Researcher: The target is a DUF86 domain-containing protein, or possibly one domain of it: MTRDAAVLLDDILESIEKIEEYARGANERDFKSDGLMQDAILRRLELIGEAVKSIPEKTRSENPRVPWREIAGLRDVLIHAYFGVEPERVWKVVKRDLPALKREATRLRDSLKKR

The starting design is a 75-residue minibinder: GIEEKLEKYTKELRKILVKHLSSPKGDGIFGLRLIGLGPPEKPLPIEEVEEKVDKWLEENRESMKKWLEELVKAQ

Structure prediction before any mutation:
């Protein structure tokens, strides 16, 4: 069970790294005009949301630096409200919100692996 | 018909969006930002949450309908 949280954090970090790879060298205009890039990034955001939902509430409450609140509903929105997703808003989440998630998830993942 | 599917889907989606927007823990904030329903800095009363969600659903009714039509055609 404790090892599951570290694995889930590895999955989150892998998805963030893939998003960074997909977006490398692109600006917002490039992103808005590239449906394949949009779909690839959206799929990774969905996986991040799925992984966060699987992390135990105790782990989340004990580690408030991770922006759990900000990411918990990604899967629900992407599956059930996809029609309302706007590319420019996706780009802002990628550029403004994901760096903090990456930093704090790395910190937590490393902490759990020492145990 | 499509209008019946739209009404059922709207009802289900409303529950999801109200749940996330009213959550005291802020569950789903990134998701809400993707669709322009970003959370307030302070919790809203449930009535204001419902009003905000209902407004968003009305504004996006045509997009939701088109999306459902494409899903039906793909089957």
């Amino acid at each position: 069970m404790t090892r599951d949280a570290a694995v889930l954090l590895d999955d989150i970090l892998e998805s963030i790294e893939k998003i960074e790879e997909y977006a490398r060298g692109a600006n917002e205009r490039d992103f808005k005009s590239d449906g394949l890039m949009q779909d690839a990034i959206l799929r990774r955001l969905e996986l991040i949301g799925e992984a966060v939902k699987s992390i135990p509430e105790k782990t989340r409450s004990e580690n408030p630096r991770v922006p759990w609140r900000e990411i918990a509903g990604l899967r629900d929105v992407l599956i059930h409200a996809y029609f309302g997703v706007e590319p420019e808003r996706v780009w802002k989440v990628v550029k403004r919100d994901l760096p903090a998630l990456k930093r704090e998830a790395t910190r937590l993942r490393d902490s759990l692996k020492k145990r | 018909g499509i209008e019946e599917k739209l009404e059922k889907y709207t009802k289900e989606l409303r529950k999801i969006l109200v749940k996330h927007l009213s959550s005291p823990k802020g569950d789903g904030i990134f998701g809400l930002r993707l669709i322009g329903l970003g959370p307030p800095e302070k919790p809203l009363p449930i009535e204001e949450v419902e009003e905000k969600v209902d407004k968003w659903l009305e504004e996006n009714r045509e997009s939701m309908k088109k999306w459902l039509e494409e899903l039906v055609k793909a089957q």

How does it sit?

Modeller: All structures and outcomes here are computed, and none has been measured experimentally. The binder's first helix lies against target Asp76 and His80, and the following loop passes target Arg69. The second helix sets Phe30, Leu34 and Ile35 on a hydrophobic surface that includes target Leu74, Val77 and Val93. The third helix gathers around target Phe83. Each variant is compared with its parent, the best design so far.

Researcher: What does H20F do in the first helix?

Modeller: Predicted binding is essentially unchanged, so the parent stays. Binder His20 hydrogen-bonds to target Asp76, whereas phenylalanine rests against target Gly73 and Asp76. The added packing may roughly offset the lost bond.

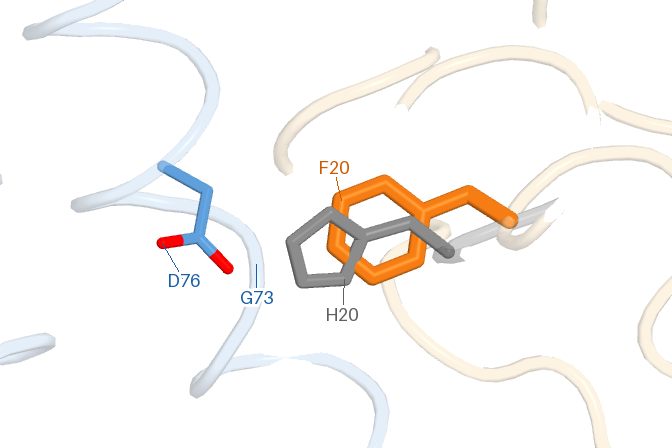
H20F beside target Gly73 and Asp76, with the old side chain gray, the new one orange and target residues blue. In every panel, a dashed line is a polar contact in that particular model; the description keeps to bonds found in a majority of the models.

Researcher: And L32V/W56F, in the second and third helices?

Modeller: That variant is inferior by the score and is dropped. In the parent, binder Leu32 grazes target Val77, and binder Trp56 covers target Phe83 and Gly84. Both side chains shrink, but the variant cannot be placed reliably on the target, so neither substitution can be singled out.

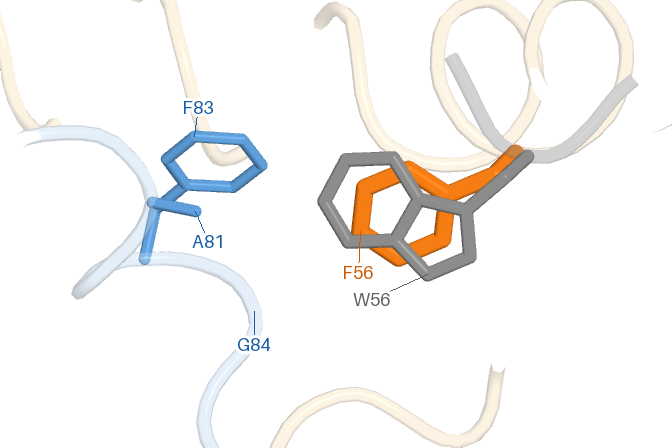
W56F with target Ala81, Phe83 and Gly84.

Researcher: How does Y9H/I29R fare?

Modeller: The modelled interaction gets stronger, and this becomes the parent. In the first helix, His9 keeps tyrosine's hydrogen bond to the backbone of target His80. In the second, Ile29 touches target Arg69 and Glu70, while Arg29 settles on Glu70 and shifts the backbone hydrogen bond there from Arg69. A positive charge plausibly suits that acidic neighbour, though this pair cannot show which substitution matters.

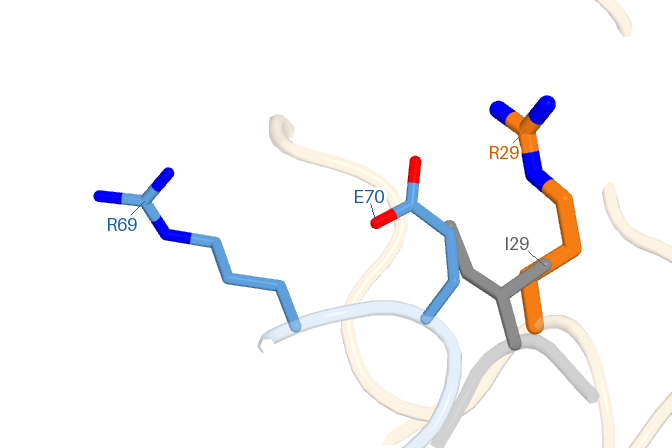
I29R with target Arg69 and Glu70.

Researcher: What about L13F/L34I?

Modeller: The predicted effect is negative, so both leucines stay. In the first helix, Phe13 keeps target His80 and Ala81 but loses Phe83. In the second, Ile34 gains target Val77 but loses Leu74 and Val93. Leucine's shape may fit better at either site, but the two effects are not separated.

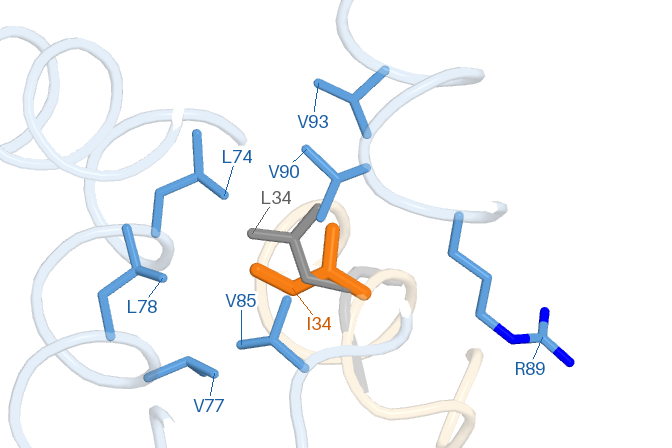
L34I among target Leu74, Val77, Leu78, Val90 and Val93.

Researcher: What happens with F30W in the second helix?

Modeller: Predicted binding is improved, and Trp30 is carried forward. Like phenylalanine, it bonds to the backbone of target Glu70 through its own backbone and touches Ile71, Leu74 and Asp97. It also reaches target Val93, Leu98 and Leu101, suggesting that the larger ring fills a hydrophobic pocket more completely.

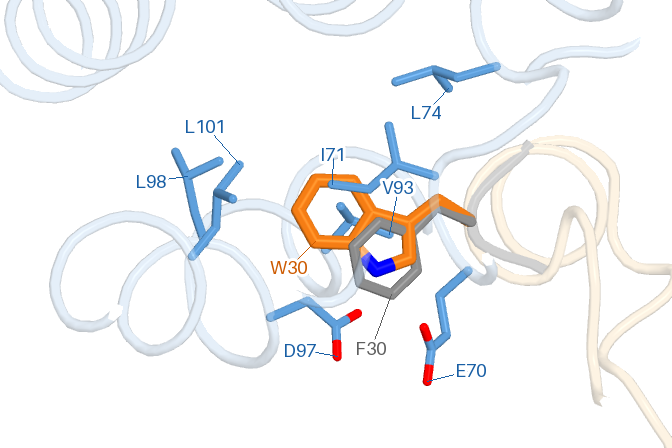
F30W among target Ile71, Leu74, Val93, Asp97, Leu98 and Leu101.

Researcher: And H20F on this parent?

Modeller: Here it is predicted to be advantageous, and it is kept. In this parent, binder His20 touches only target Gly73 and has no hydrogen bond to Asp76. Phe20 lies against target Ala72 and Gly73, so it seems to add packing with no polar bond to sacrifice. A substitution's value can depend on the rest of the design.

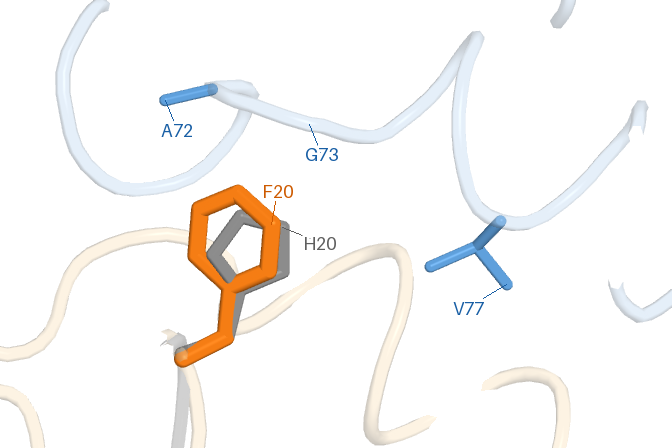
H20F with target Ala72, Gly73 and Val77.

Researcher: What does S63P do in the third helix?

Modeller: It is predicted to be tolerated, without a gain, so Ser63 stays. Serine rests against target Phe83, while proline only brushes it. That contact probably contributes little, and proline's usual cost in a helix does not show here.

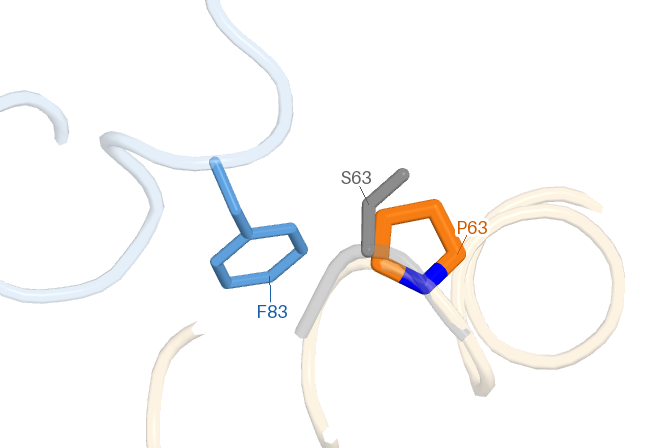
S63P beside target Phe83.

Researcher: How about D27F in the loop?

Modeller: The variant is about level by the score and is not adopted. Binder Asp27 forms a salt bridge with target Arg69. Phenylalanine gives that up but lies against target Arg69 and Ala72, and the backbone of binder Pro24 gains a hydrogen bond to that arginine. These changes may cancel.

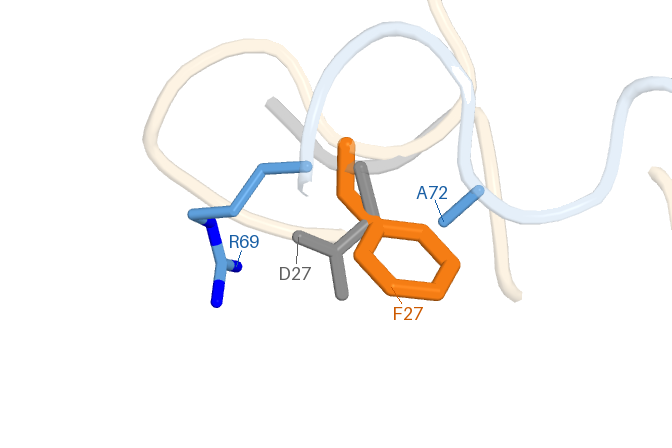
D27F with target Arg69 and Ala72.

Researcher: And D27E at the same position?

Modeller: This one is superior by the score and becomes the parent. Glu27 touches target Arg69 without aspartate's salt bridge. Nearby, binder Gly28 gains a backbone hydrogen bond with target Ala72, and binder Phe20 trades Ala72 for target Asp76 and Val77. The benefit may come from the loop and its neighbours settling differently.

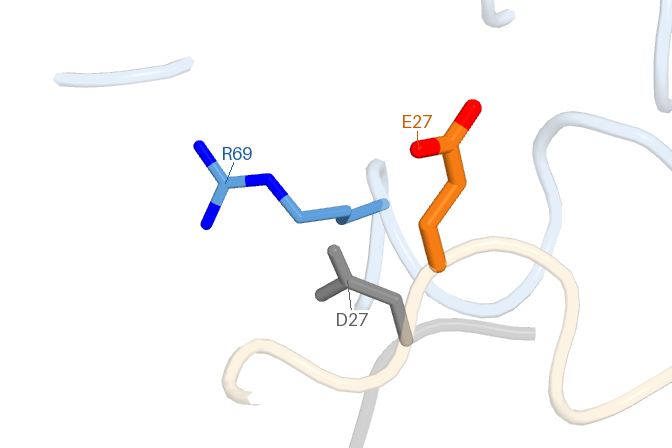
D27E beside target Arg69.

Researcher: What is the effect of G28E, one residue along?

Modeller: Predicted binding is reduced, so Gly28 remains. Glycine makes backbone hydrogen bonds with target Arg69 and Ala72. Glutamate touches Ala72 but loses the bond to it, and the parent's salt bridge between binder Arg29 and target Glu70 also disappears. Glycine's flexibility probably helps the loop follow the target's backbone.

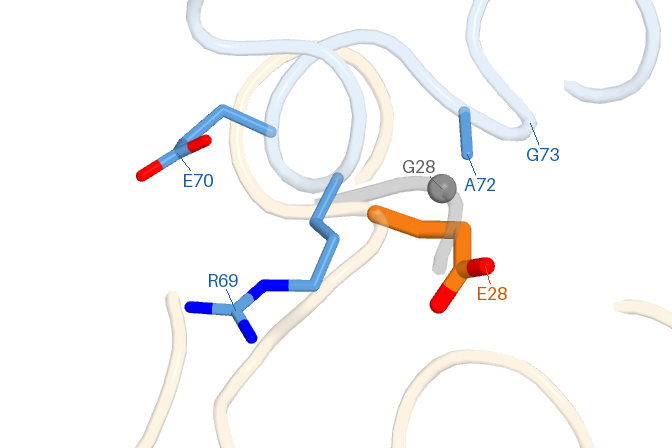
G28E with target Arg69, Glu70, Ala72 and Gly73.

Researcher: What about E12Q in the first helix?

Modeller: The predicted effect is neutral, and the parent keeps Glu12. Both side chains touch target His80 and hydrogen-bond to it, so the negative charge appears dispensable.

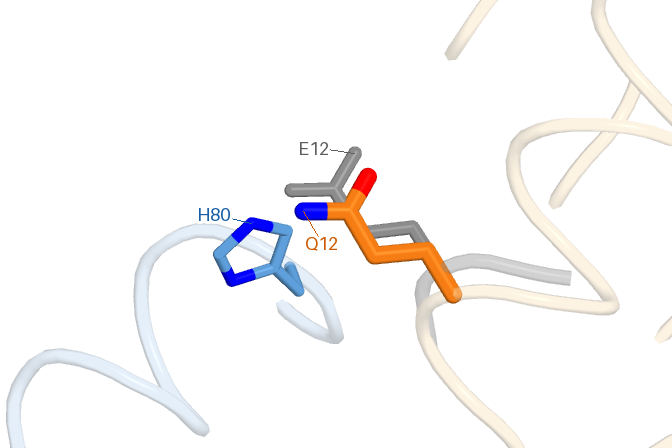
E12Q beside target His80.

Researcher: What if R29I restores the starting residue?

Modeller: The modelled interaction gets weaker, so Arg29 stays. Isoleucine keeps the backbone hydrogen bond and packing with target Glu70 but cannot form the salt bridge. Binder Gly28 also loses its bond to target Ala72, and binder Phe20 slips off target Asp76 and Val77. This isolates arginine's value in the current parent, probably through both charge pairing and loop positioning.

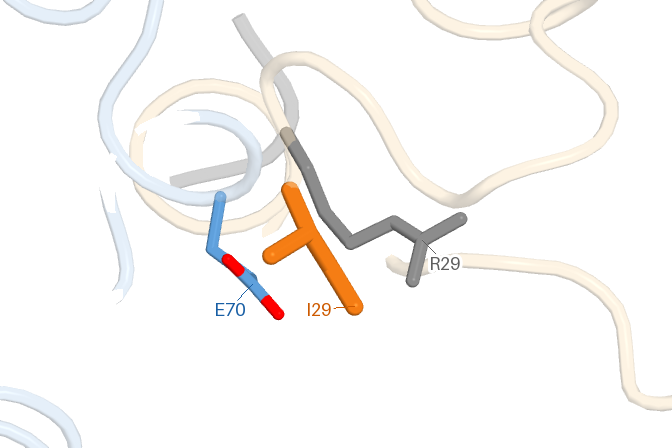
R29I beside target Glu70.

Researcher: How does M64I fare in the third helix?

Modeller: It is inferior by the score and is set aside. Methionine and isoleucine both touch target Phe83, so the direct contacts do not explain the result. Binder Trp56 loses target Gly84, hinting that the branched side chain disturbs nearby packing.

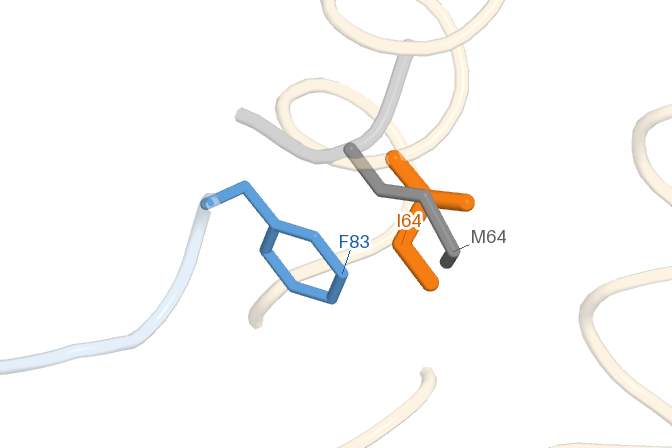
M64I beside target Phe83.

Researcher: And G31A in the second helix?

Modeller: It is predicted to be severely damaging, and Gly31 is retained. Glycine only skims target Leu74 and Val77, while alanine presses against them. Meanwhile, binder Glu12 and Ile16 lose contact with target His80. The added methyl group may act as a wedge where the helix needs to approach closely.

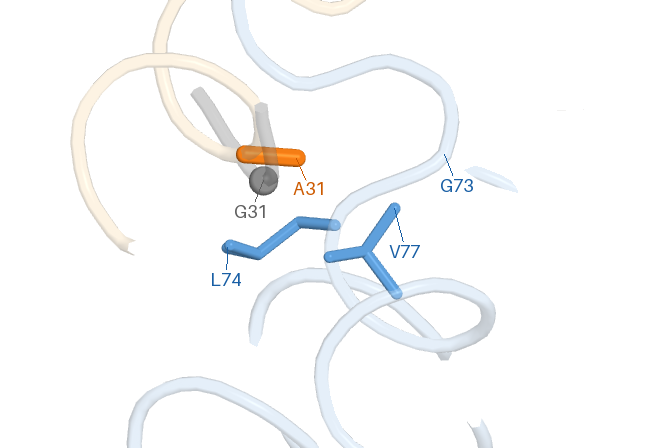
G31A with target Gly73, Leu74 and Val77.

Researcher: What happens with L34P/S63P?

Modeller: Predicted binding is greatly reduced, and the parent stands. Binder Leu34 normally nestles against target Leu78, Val90 and Val93 and shares a backbone hydrogen bond with Glu86, while binder Ser63 touches target Phe83. No dependable arrangement emerges for the variant. Since S63P alone is tolerated on an earlier parent, L34P is the likelier cause, perhaps by removing packing and distorting the second helix.

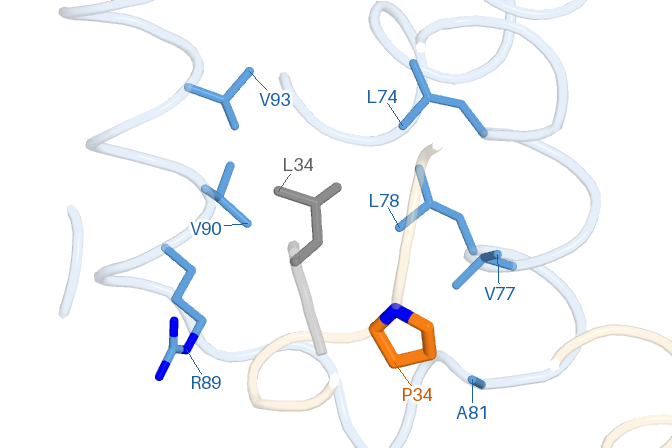
L34P laid onto the parent's pose, with target Leu74, Val77, Leu78, Val90 and Val93.

Researcher: What does L13P do in the first helix?

Modeller: The predicted effect is strongly negative, so Leu13 stays. Leucine sits against target His80, Ala81 and Phe83, whereas proline hardly reaches His80 and Ala81. Binder His9 and Glu12 also lose their hydrogen bonds to target His80. Proline lacks the backbone NH that a helix relies on, so it probably disrupts this whole stretch.

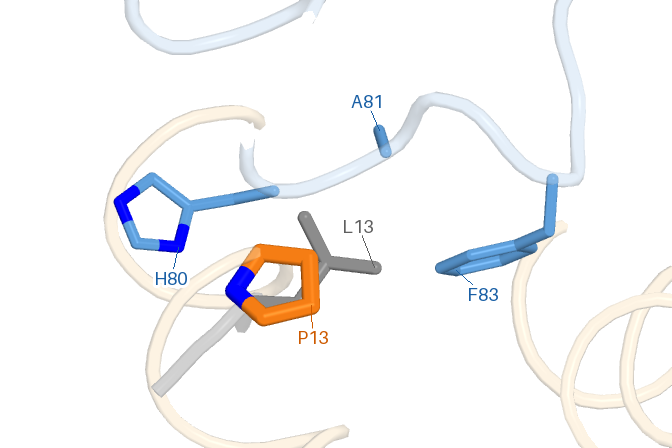
L13P with target His80, Ala81 and Phe83.

Researcher: Which design is best overall?

Modeller: The one carrying Y9H/H20F/D27E/I29R/F30W. It is far superior to the start by the score, and its interface is predicted with confidence. Its sequence is: GIEEKLEKHTKELRKILVKFLSSPKGEGRWGLRLIGLGPPEKPLPIEEVEEKVDKWLEENRESMKKWLEELVKAQ

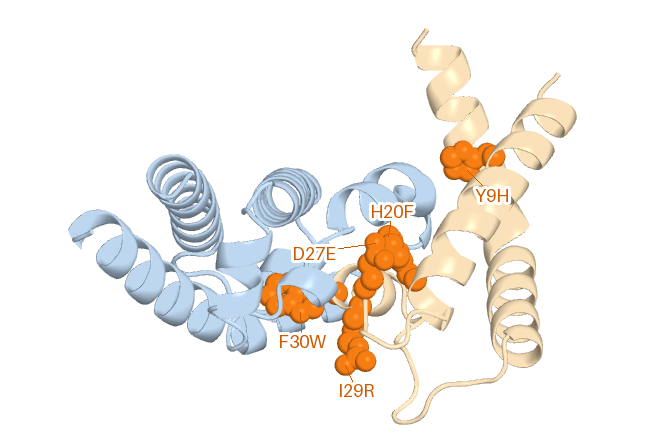
The final complex, with the target pale blue, the binder pale orange and side chains that differ from the start as orange spheres.

Researcher: What does this target want from a binder?

Modeller: The predictions favor a second helix that fits closely against the target's hydrophobic surface, with a large aromatic at Trp30, aliphatic side chains at Leu34 and Ile35, and no side chain at Gly31. At its edges, binder Arg29 and Arg33 pair with target Glu70 and Asp97, although Arg33 and Ile35 are never varied. In the loop, they favor Glu27 and a flexible Gly28.

On the first helix, the preferred design surrounds target His80 with Leu13, Ile16 and hydrogen-bonding side chains at positions 9 and 12. Phe20 helps in a parent where histidine has no bond to lose. On the third, Trp56, Met64 and Trp67 enclose target Phe83.

The predictions argue against proline at binder position 13 and probably 34, isoleucine at 29 or 64, glutamate at 28, and even alanine at 31.